# Nanobody recognition of a SPASM domain-containing protein

The surface covered by this nanobody combines strands bearing isoleucine, tyrosine and lysine side chains, a leucine from a helix, and largely polar loops. It belongs to a 4Fe4S-binding SPASM domain-containing protein from Flavobacteriales, and the sequence shown may be a single domain of it. All structures and binding outcomes here are computed, not measured.

Target: MHTADENIKINYGSIEIVKIKDELKIPVSCGTVKLENMNSSRAFYNESTHCNSCLHKKISIDAEGNIRNCPSMPQSFGNIKDTTLEKALNHKDFKKYWNLTKDKIEVCKDCEFRYICTDCRAYTEKTHENEFGLDTSKPLKCGYSPYTGEWEEWSTNPLKQKAIKYYRMQELVKKN

Starting nanobody: EVQLVESGGGLVQAGGSLRLSCVASGITEMSDSYAWYRQPPGNERDWVATIYLELTLYADSVKGRFTVSRDNAKNTLYLQMNSLEPEDTATYYCWDIDRDIWGQGTLVTVSS

The predicted pose of the binder on its target:
């Protein structure tokens, strides 16, 4: 990620807070699923079997101070200039994805990589929702099928074009 | 009783520097979140800077010129103001966000 070296990370108890230093356009590579990006560490595996590996116990603060689950998710839970992180954490929607594992995500629930692969809830295929209104769709930027063992380019898949349009990524993916 | 008292304001020429202090009394431990606001003459309070733990956030108008910091051993919040401009003239307030307590303010006047 282009901005990772400039971001500030601190721990607040067991919660990781990431402050985004500069507002940047979301690169096409953000949230991309590739074999070289898999994390086989014991810590990641243990987290992924019980929690959402991308969102659990994480808070993002954008360059303007807005409190979010991650920089790419649109819901703001307040601004640090006039609210507390405790108040944001108590918002009914803040933790709604914290315990959503890949066992509950379409296609990923059958994938052999599910416990070593990050789960992007910011960019999904927008095809499935659970009974609580949570988006359980396959990550948009994943071209792998566990049923065939084949990797395909996600950005040209006809079945993903509606989601690509929804996220307004048409120009970014043409440059791929 | 928890109180915040600002100090360090005064008259300074454009281009100069001042360091404001905000001392918290009646507490055993500083809050996690503090902010500086300022109220220019005849105007509403404007946000200047926030410090949450080690994180800092600044209004665009003061970025690169102002630095907020804290000394927990002295129960004191600081605002270092450099390269001051006449537009920085205001009463500066500190705010304990967690306790929702404001100080009385300290006046900064920047002459051209």

Residues are numbered sequentially along each chain, without an antibody numbering scheme. Of the nanobody's three binding loops, CDR2 initially spans the target's strands and reaches Ile80 and Leu85, CDR1 meets Tyr12, and CDR3 rests on the loop at Asp82 and Thr83. The starting design serves as the first running best.

1. Ile97Leu, in CDR3, is predicted to be helpful and is carried forward. Isoleucine lies against target Asp82 and Thr83, whereas leucine retains only Asp82. The contacts do not explain the gain, although moving the side chain's branch away from the backbone may ease its fit against this loop.

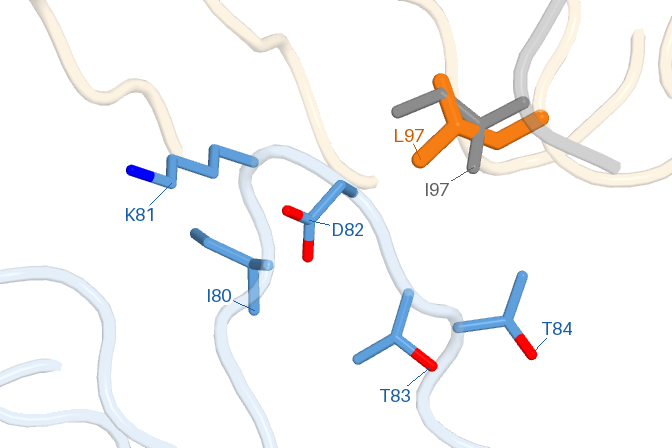
Ile97Leu beside target Asp82, Thr83 and Thr84, with the old side chain gray, the new one orange and target residues blue. The close-ups each come from a single predicted structure, whose polar contacts are dashed; the discussion ignores those that don't recur across predictions.

2. Asp32Ile, in CDR1, ranks higher and joins the running best. A hydrogen bond to target Tyr12 gives way to nonpolar contact with Tyr12 and Leu85. Elsewhere, binder Tyr52 reaches target Ile61 and binder Leu97 reaches Thr84, while binder Trp95 leaves Asp82. This patch plausibly prefers a hydrocarbon to a carboxylate, which is costly to remove from water.

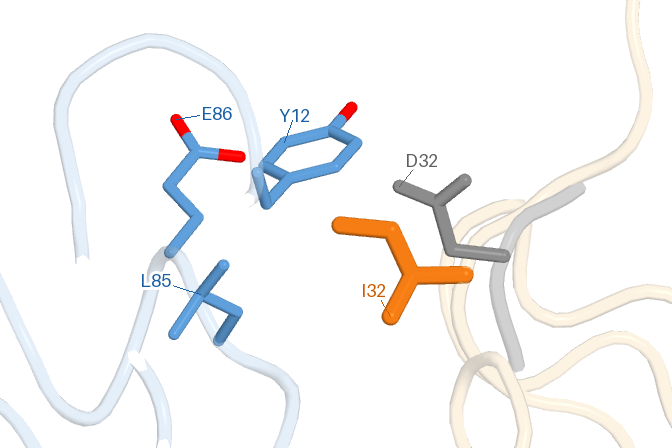
Asp32Ile with target Tyr12, Leu85 and Glu86.

3. Ile32Tyr, at the same position, is expected to hurt, so isoleucine stays. Tyrosine keeps target Tyr12 but loses Leu85, and the shifts elsewhere that accompanied Ile32 are reversed. A large ring with a polar tip may seat the binder less well than a compact aliphatic group.

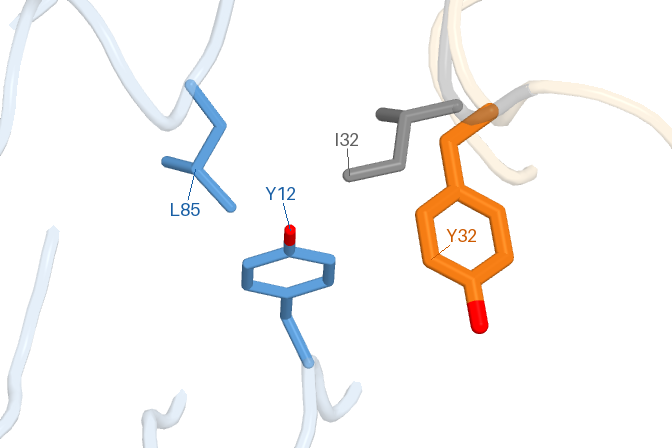
Ile32Tyr with target Tyr12 and Leu85.

4. Leu55Ile, in CDR2, is predicted to be harmless but offers no advantage, and leucine is kept. Leucine covers target Ile8, Ile10 and Lys19 on the strands, and its isomer gives up Ile8. That contact appears dispensable as long as a hydrophobic side chain covers the rest.

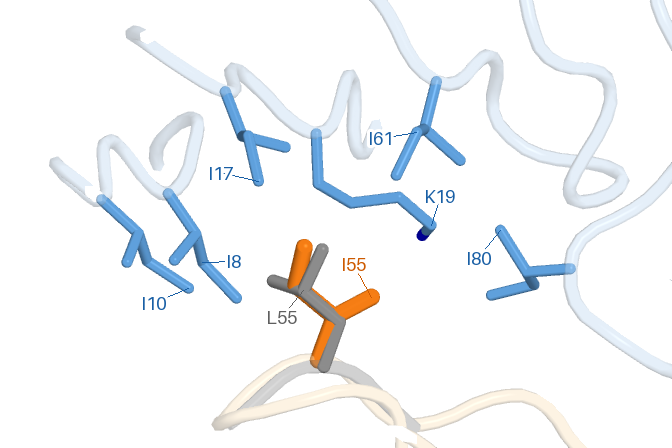
Leu55Ile among target Ile8, Ile10, Ile17 and Lys19.

5. For Leu55Thr, the predicted effect is strongly negative, and the variant is dropped. The binder can no longer be placed reliably, so there are no new contacts to compare with leucine's. Threonine branches like the tolerated isoleucine, which suggests that its smaller size and hydroxyl group are what suit the surface around target Ile8 and Ile10 so poorly.

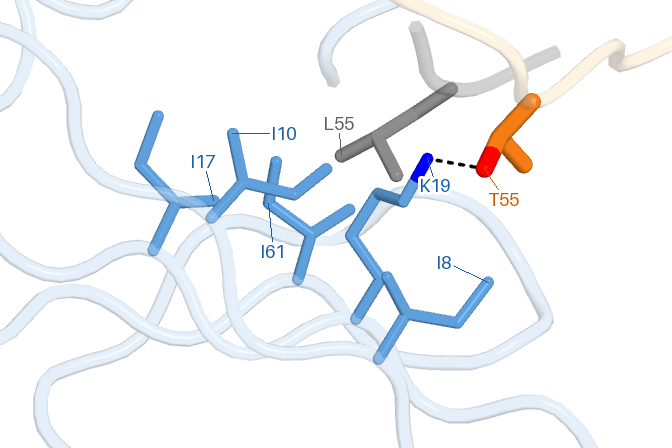
Leu55Thr with target Ile8, Ile10, Ile17 and Lys19.

6. Leu57Gly, also in CDR2, ranks about level with the running best and is not adopted. Leucine rests on target Glu64, Gly65 and Ile80, while glycine only grazes Ile80. Binder Tyr37 and Thr50 gain hydrogen bonds to the backbone of target Lys81 and Ile80, respectively, although some contact with Leu85 is lost. This resettling may offset the missing side chain.

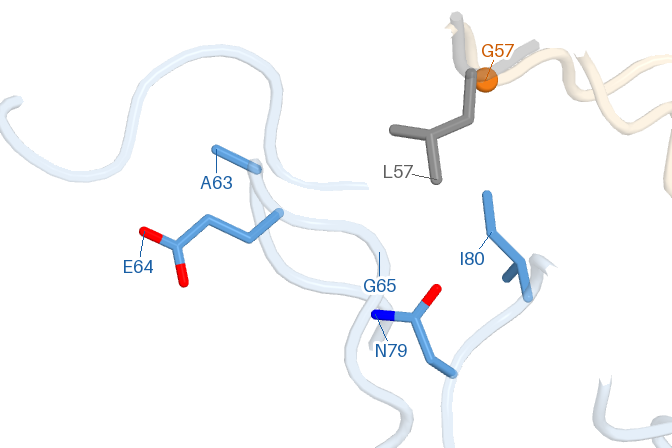
Leu57Gly beside target Glu64, Gly65 and Ile80.

7. Leu57Lys ranks far lower and is discarded. No dependable bound arrangement emerges to show what becomes of leucine's contacts. One possible cause is repulsion from nearby target Lys19, but acidic Glu64 is also close, so this reading is tentative.

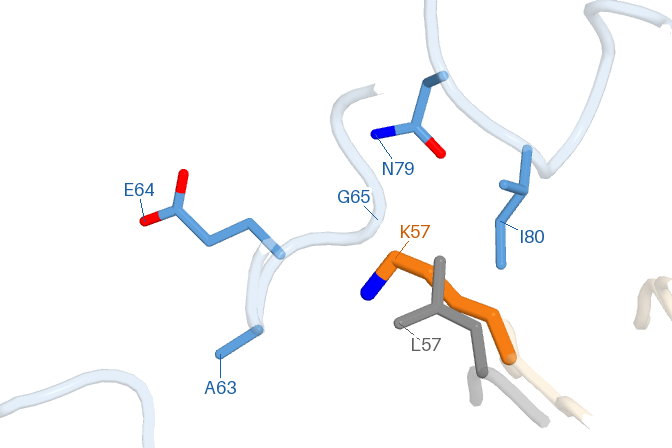
Leu57Lys with target Glu64, Gly65 and Ile80.

8. The predicted effect of Leu57Asp is neutral, and leucine remains. Aspartate keeps target Ile80 and exchanges Glu64 and Gly65 for a salt bridge with Lys19. Binder Tyr37 again bonds to the backbone of target Lys81, while binder Tyr52 loses its hydrogen bond to Leu85. The contrast with lysine suggests that the sign of the charge matters here, though the salt bridge yields no net gain.

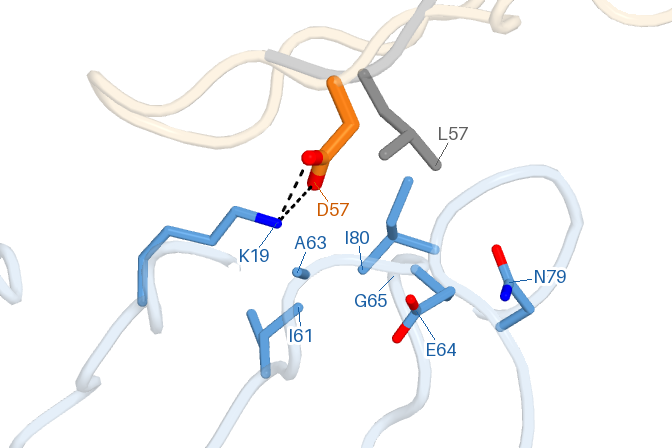
Leu57Asp with target Lys19, Glu64 and Ile80.

9. Leu97Phe, in CDR3, is predicted to be very harmful and is set aside. The ring touches target Asp82, Thr83 and Thr84, just as leucine does in the running best. The losses fall in CDR2, where Tyr52 parts from target Ile61 and Glu54 from target Ile10. The added bulk may shift the whole binder, although these changes hardly account for so large a penalty.

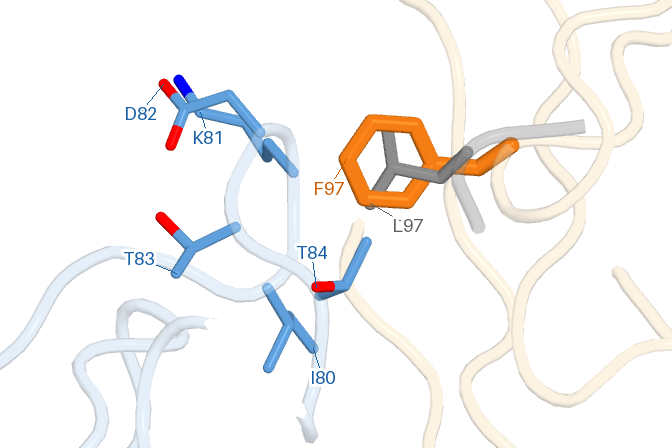
Leu97Phe beside target Asp82, Thr83 and Thr84.

10. Thr56Asp, in CDR2, is expected neither to help nor to hurt, and threonine is retained. Both residues merely brush target Lys19. The position seems too peripheral for an added negative charge to form a useful ion pair.

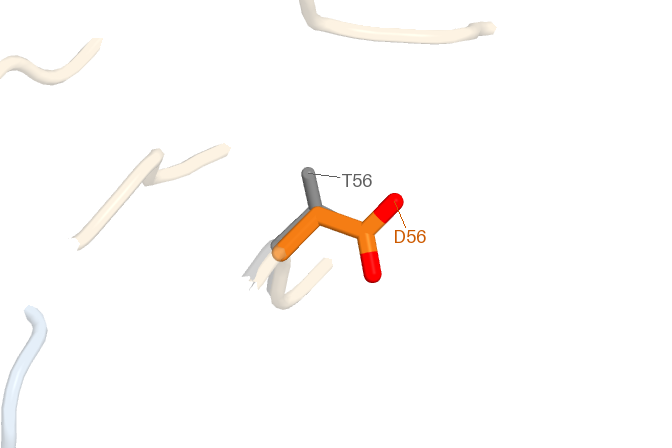
Thr56Asp, with no target residue near enough to be drawn.

11. Leu97Ala ranks lower, leaving the running best unchanged. Where leucine spans target Asp82 to Thr84, alanine makes only glancing contact with Thr84, and binder Tyr52 loses target Ile61. Taken with isoleucine and phenylalanine, this points to a site sensitive to both size and shape.

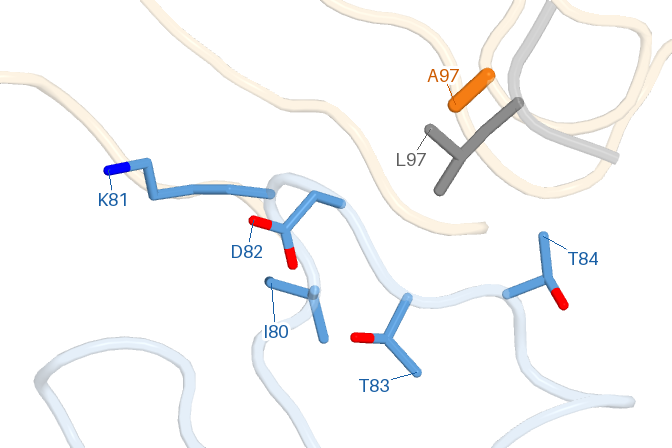
Leu97Ala beside target Asp82, Thr83 and Thr84.

12. Tyr52Leu, in CDR2, is expected to help and is carried forward. Leucine keeps target Ile80 and Leu85 but gives up Ile61 and the hydrogen bond to the Leu85 backbone. Binder Tyr37 gains a hydrogen bond to the backbone of target Lys81, and binder Trp95 returns to Asp82. Meanwhile binder Ile32, Thr50 and Leu97 lose target Leu85, Lys81 and Thr84, respectively. The smaller aliphatic side chain may fit this hydrophobic patch well enough to outweigh those losses.

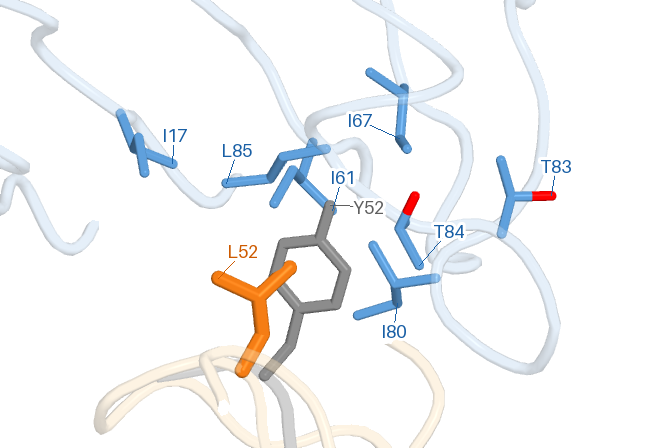
Tyr52Leu among target Ile61, Ile80 and Leu85.

13. Ser33Gln, in CDR1, ranks about the same as the new running best and is not kept. Serine has no consistent partner, whereas glutamine reaches far enough to hydrogen-bond to the backbone of target Ile80 and Thr83. Binder Thr50 also regains target Lys81. The new bonds may only repay the cost of immobilizing a flexible amide and stripping it of water.

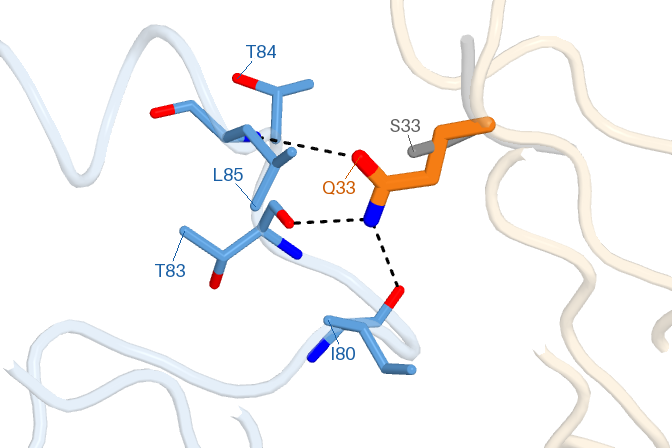
Ser33Gln with target Ile80, Thr83, Thr84 and Leu85.

14. Leu57Phe, in CDR2, is predicted to make little difference, so leucine stays. The ring holds target Ile80 and trades Glu64 and Gly65 for Lys19 and Ile61. Binder Trp47 and Thr50 gain interactions with target Ile80, and the backbone of binder Thr56 bonds to Lys19. Binder Leu52, however, loses Ile80, so gains and losses may cancel.

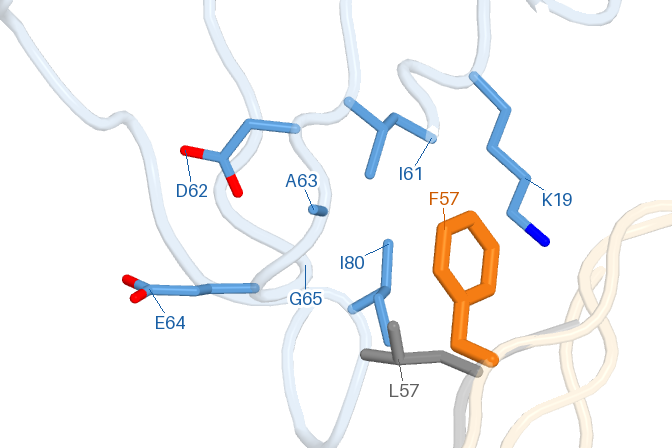
Leu57Phe with target Lys19, Ile61 and Ile80.

15. Leu57Trp has a neutral predicted effect and is not adopted. Compared with leucine, tryptophan keeps target Gly65 and Ile80, loses Glu64, and adds Lys19, Ile61 and a hydrogen bond to the Asp62 backbone. Binder Thr50 and Thr56 gain hydrogen bonds, but binder Leu52 again leaves target Ile80. The site appears able to accommodate extra bulk without rewarding it.

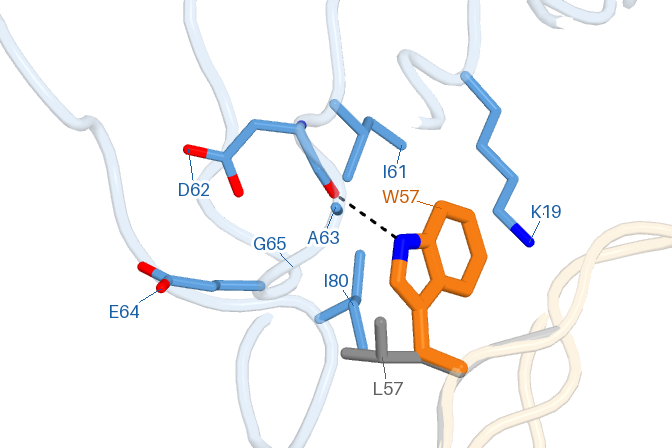
Leu57Trp with target Lys19, Ile61, Asp62, Gly65 and Ile80.

The best design overall is variant 12, Asp32Ile + Tyr52Leu + Ile97Leu. It ranks far higher than the starting nanobody, and its interface is predicted with moderate confidence.

Final nanobody: EVQLVESGGGLVQAGGSLRLSCVASGITEMSISYAWYRQPPGNERDWVATILLELTLYADSVKGRFTVSRDNAKNTLYLQMNSLEPEDTATYYCWDLDRDIWGQGTLVTVSS

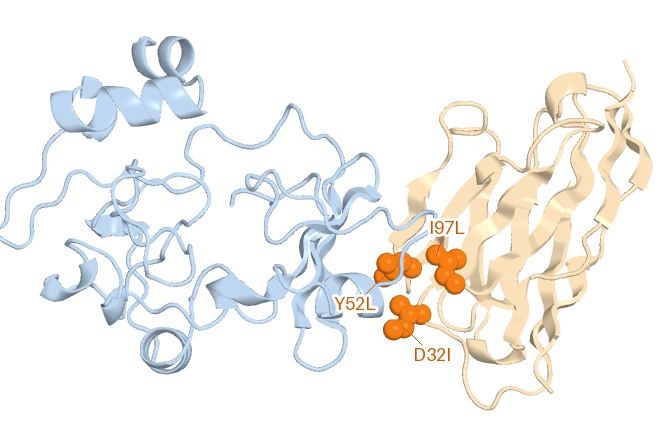
The whole final complex, with the target pale blue, the binder pale orange and the Asp32Ile + Tyr52Leu + Ile97Leu side chains as orange spheres.

Against this target, the predictions favor medium-sized aliphatic side chains. Binder Ile32, Leu53 and Leu55 cover the target's strands around Ile8, Ile10 and Tyr12, while binder Leu52 meets Ile80 and Leu85. Along the target loop from Ile80 to Asp82, the binder contributes Thr50, framework Tyr37 and Trp47, and CDR3 Trp95 and Leu97.

The preferred binder residues are isoleucine at 32, leucine at 52 and 97, and either of the two at 55. Position 57 tolerates sizes from glycine to tryptophan, as well as a negative charge, and extra polar bonds from 33 or 57 bring no predicted benefit. The predictions disfavor aspartate or tyrosine at 32, tyrosine at 52, and alanine or isoleucine at 97. They weigh most heavily against threonine at 55, lysine at 57 and phenylalanine at 97.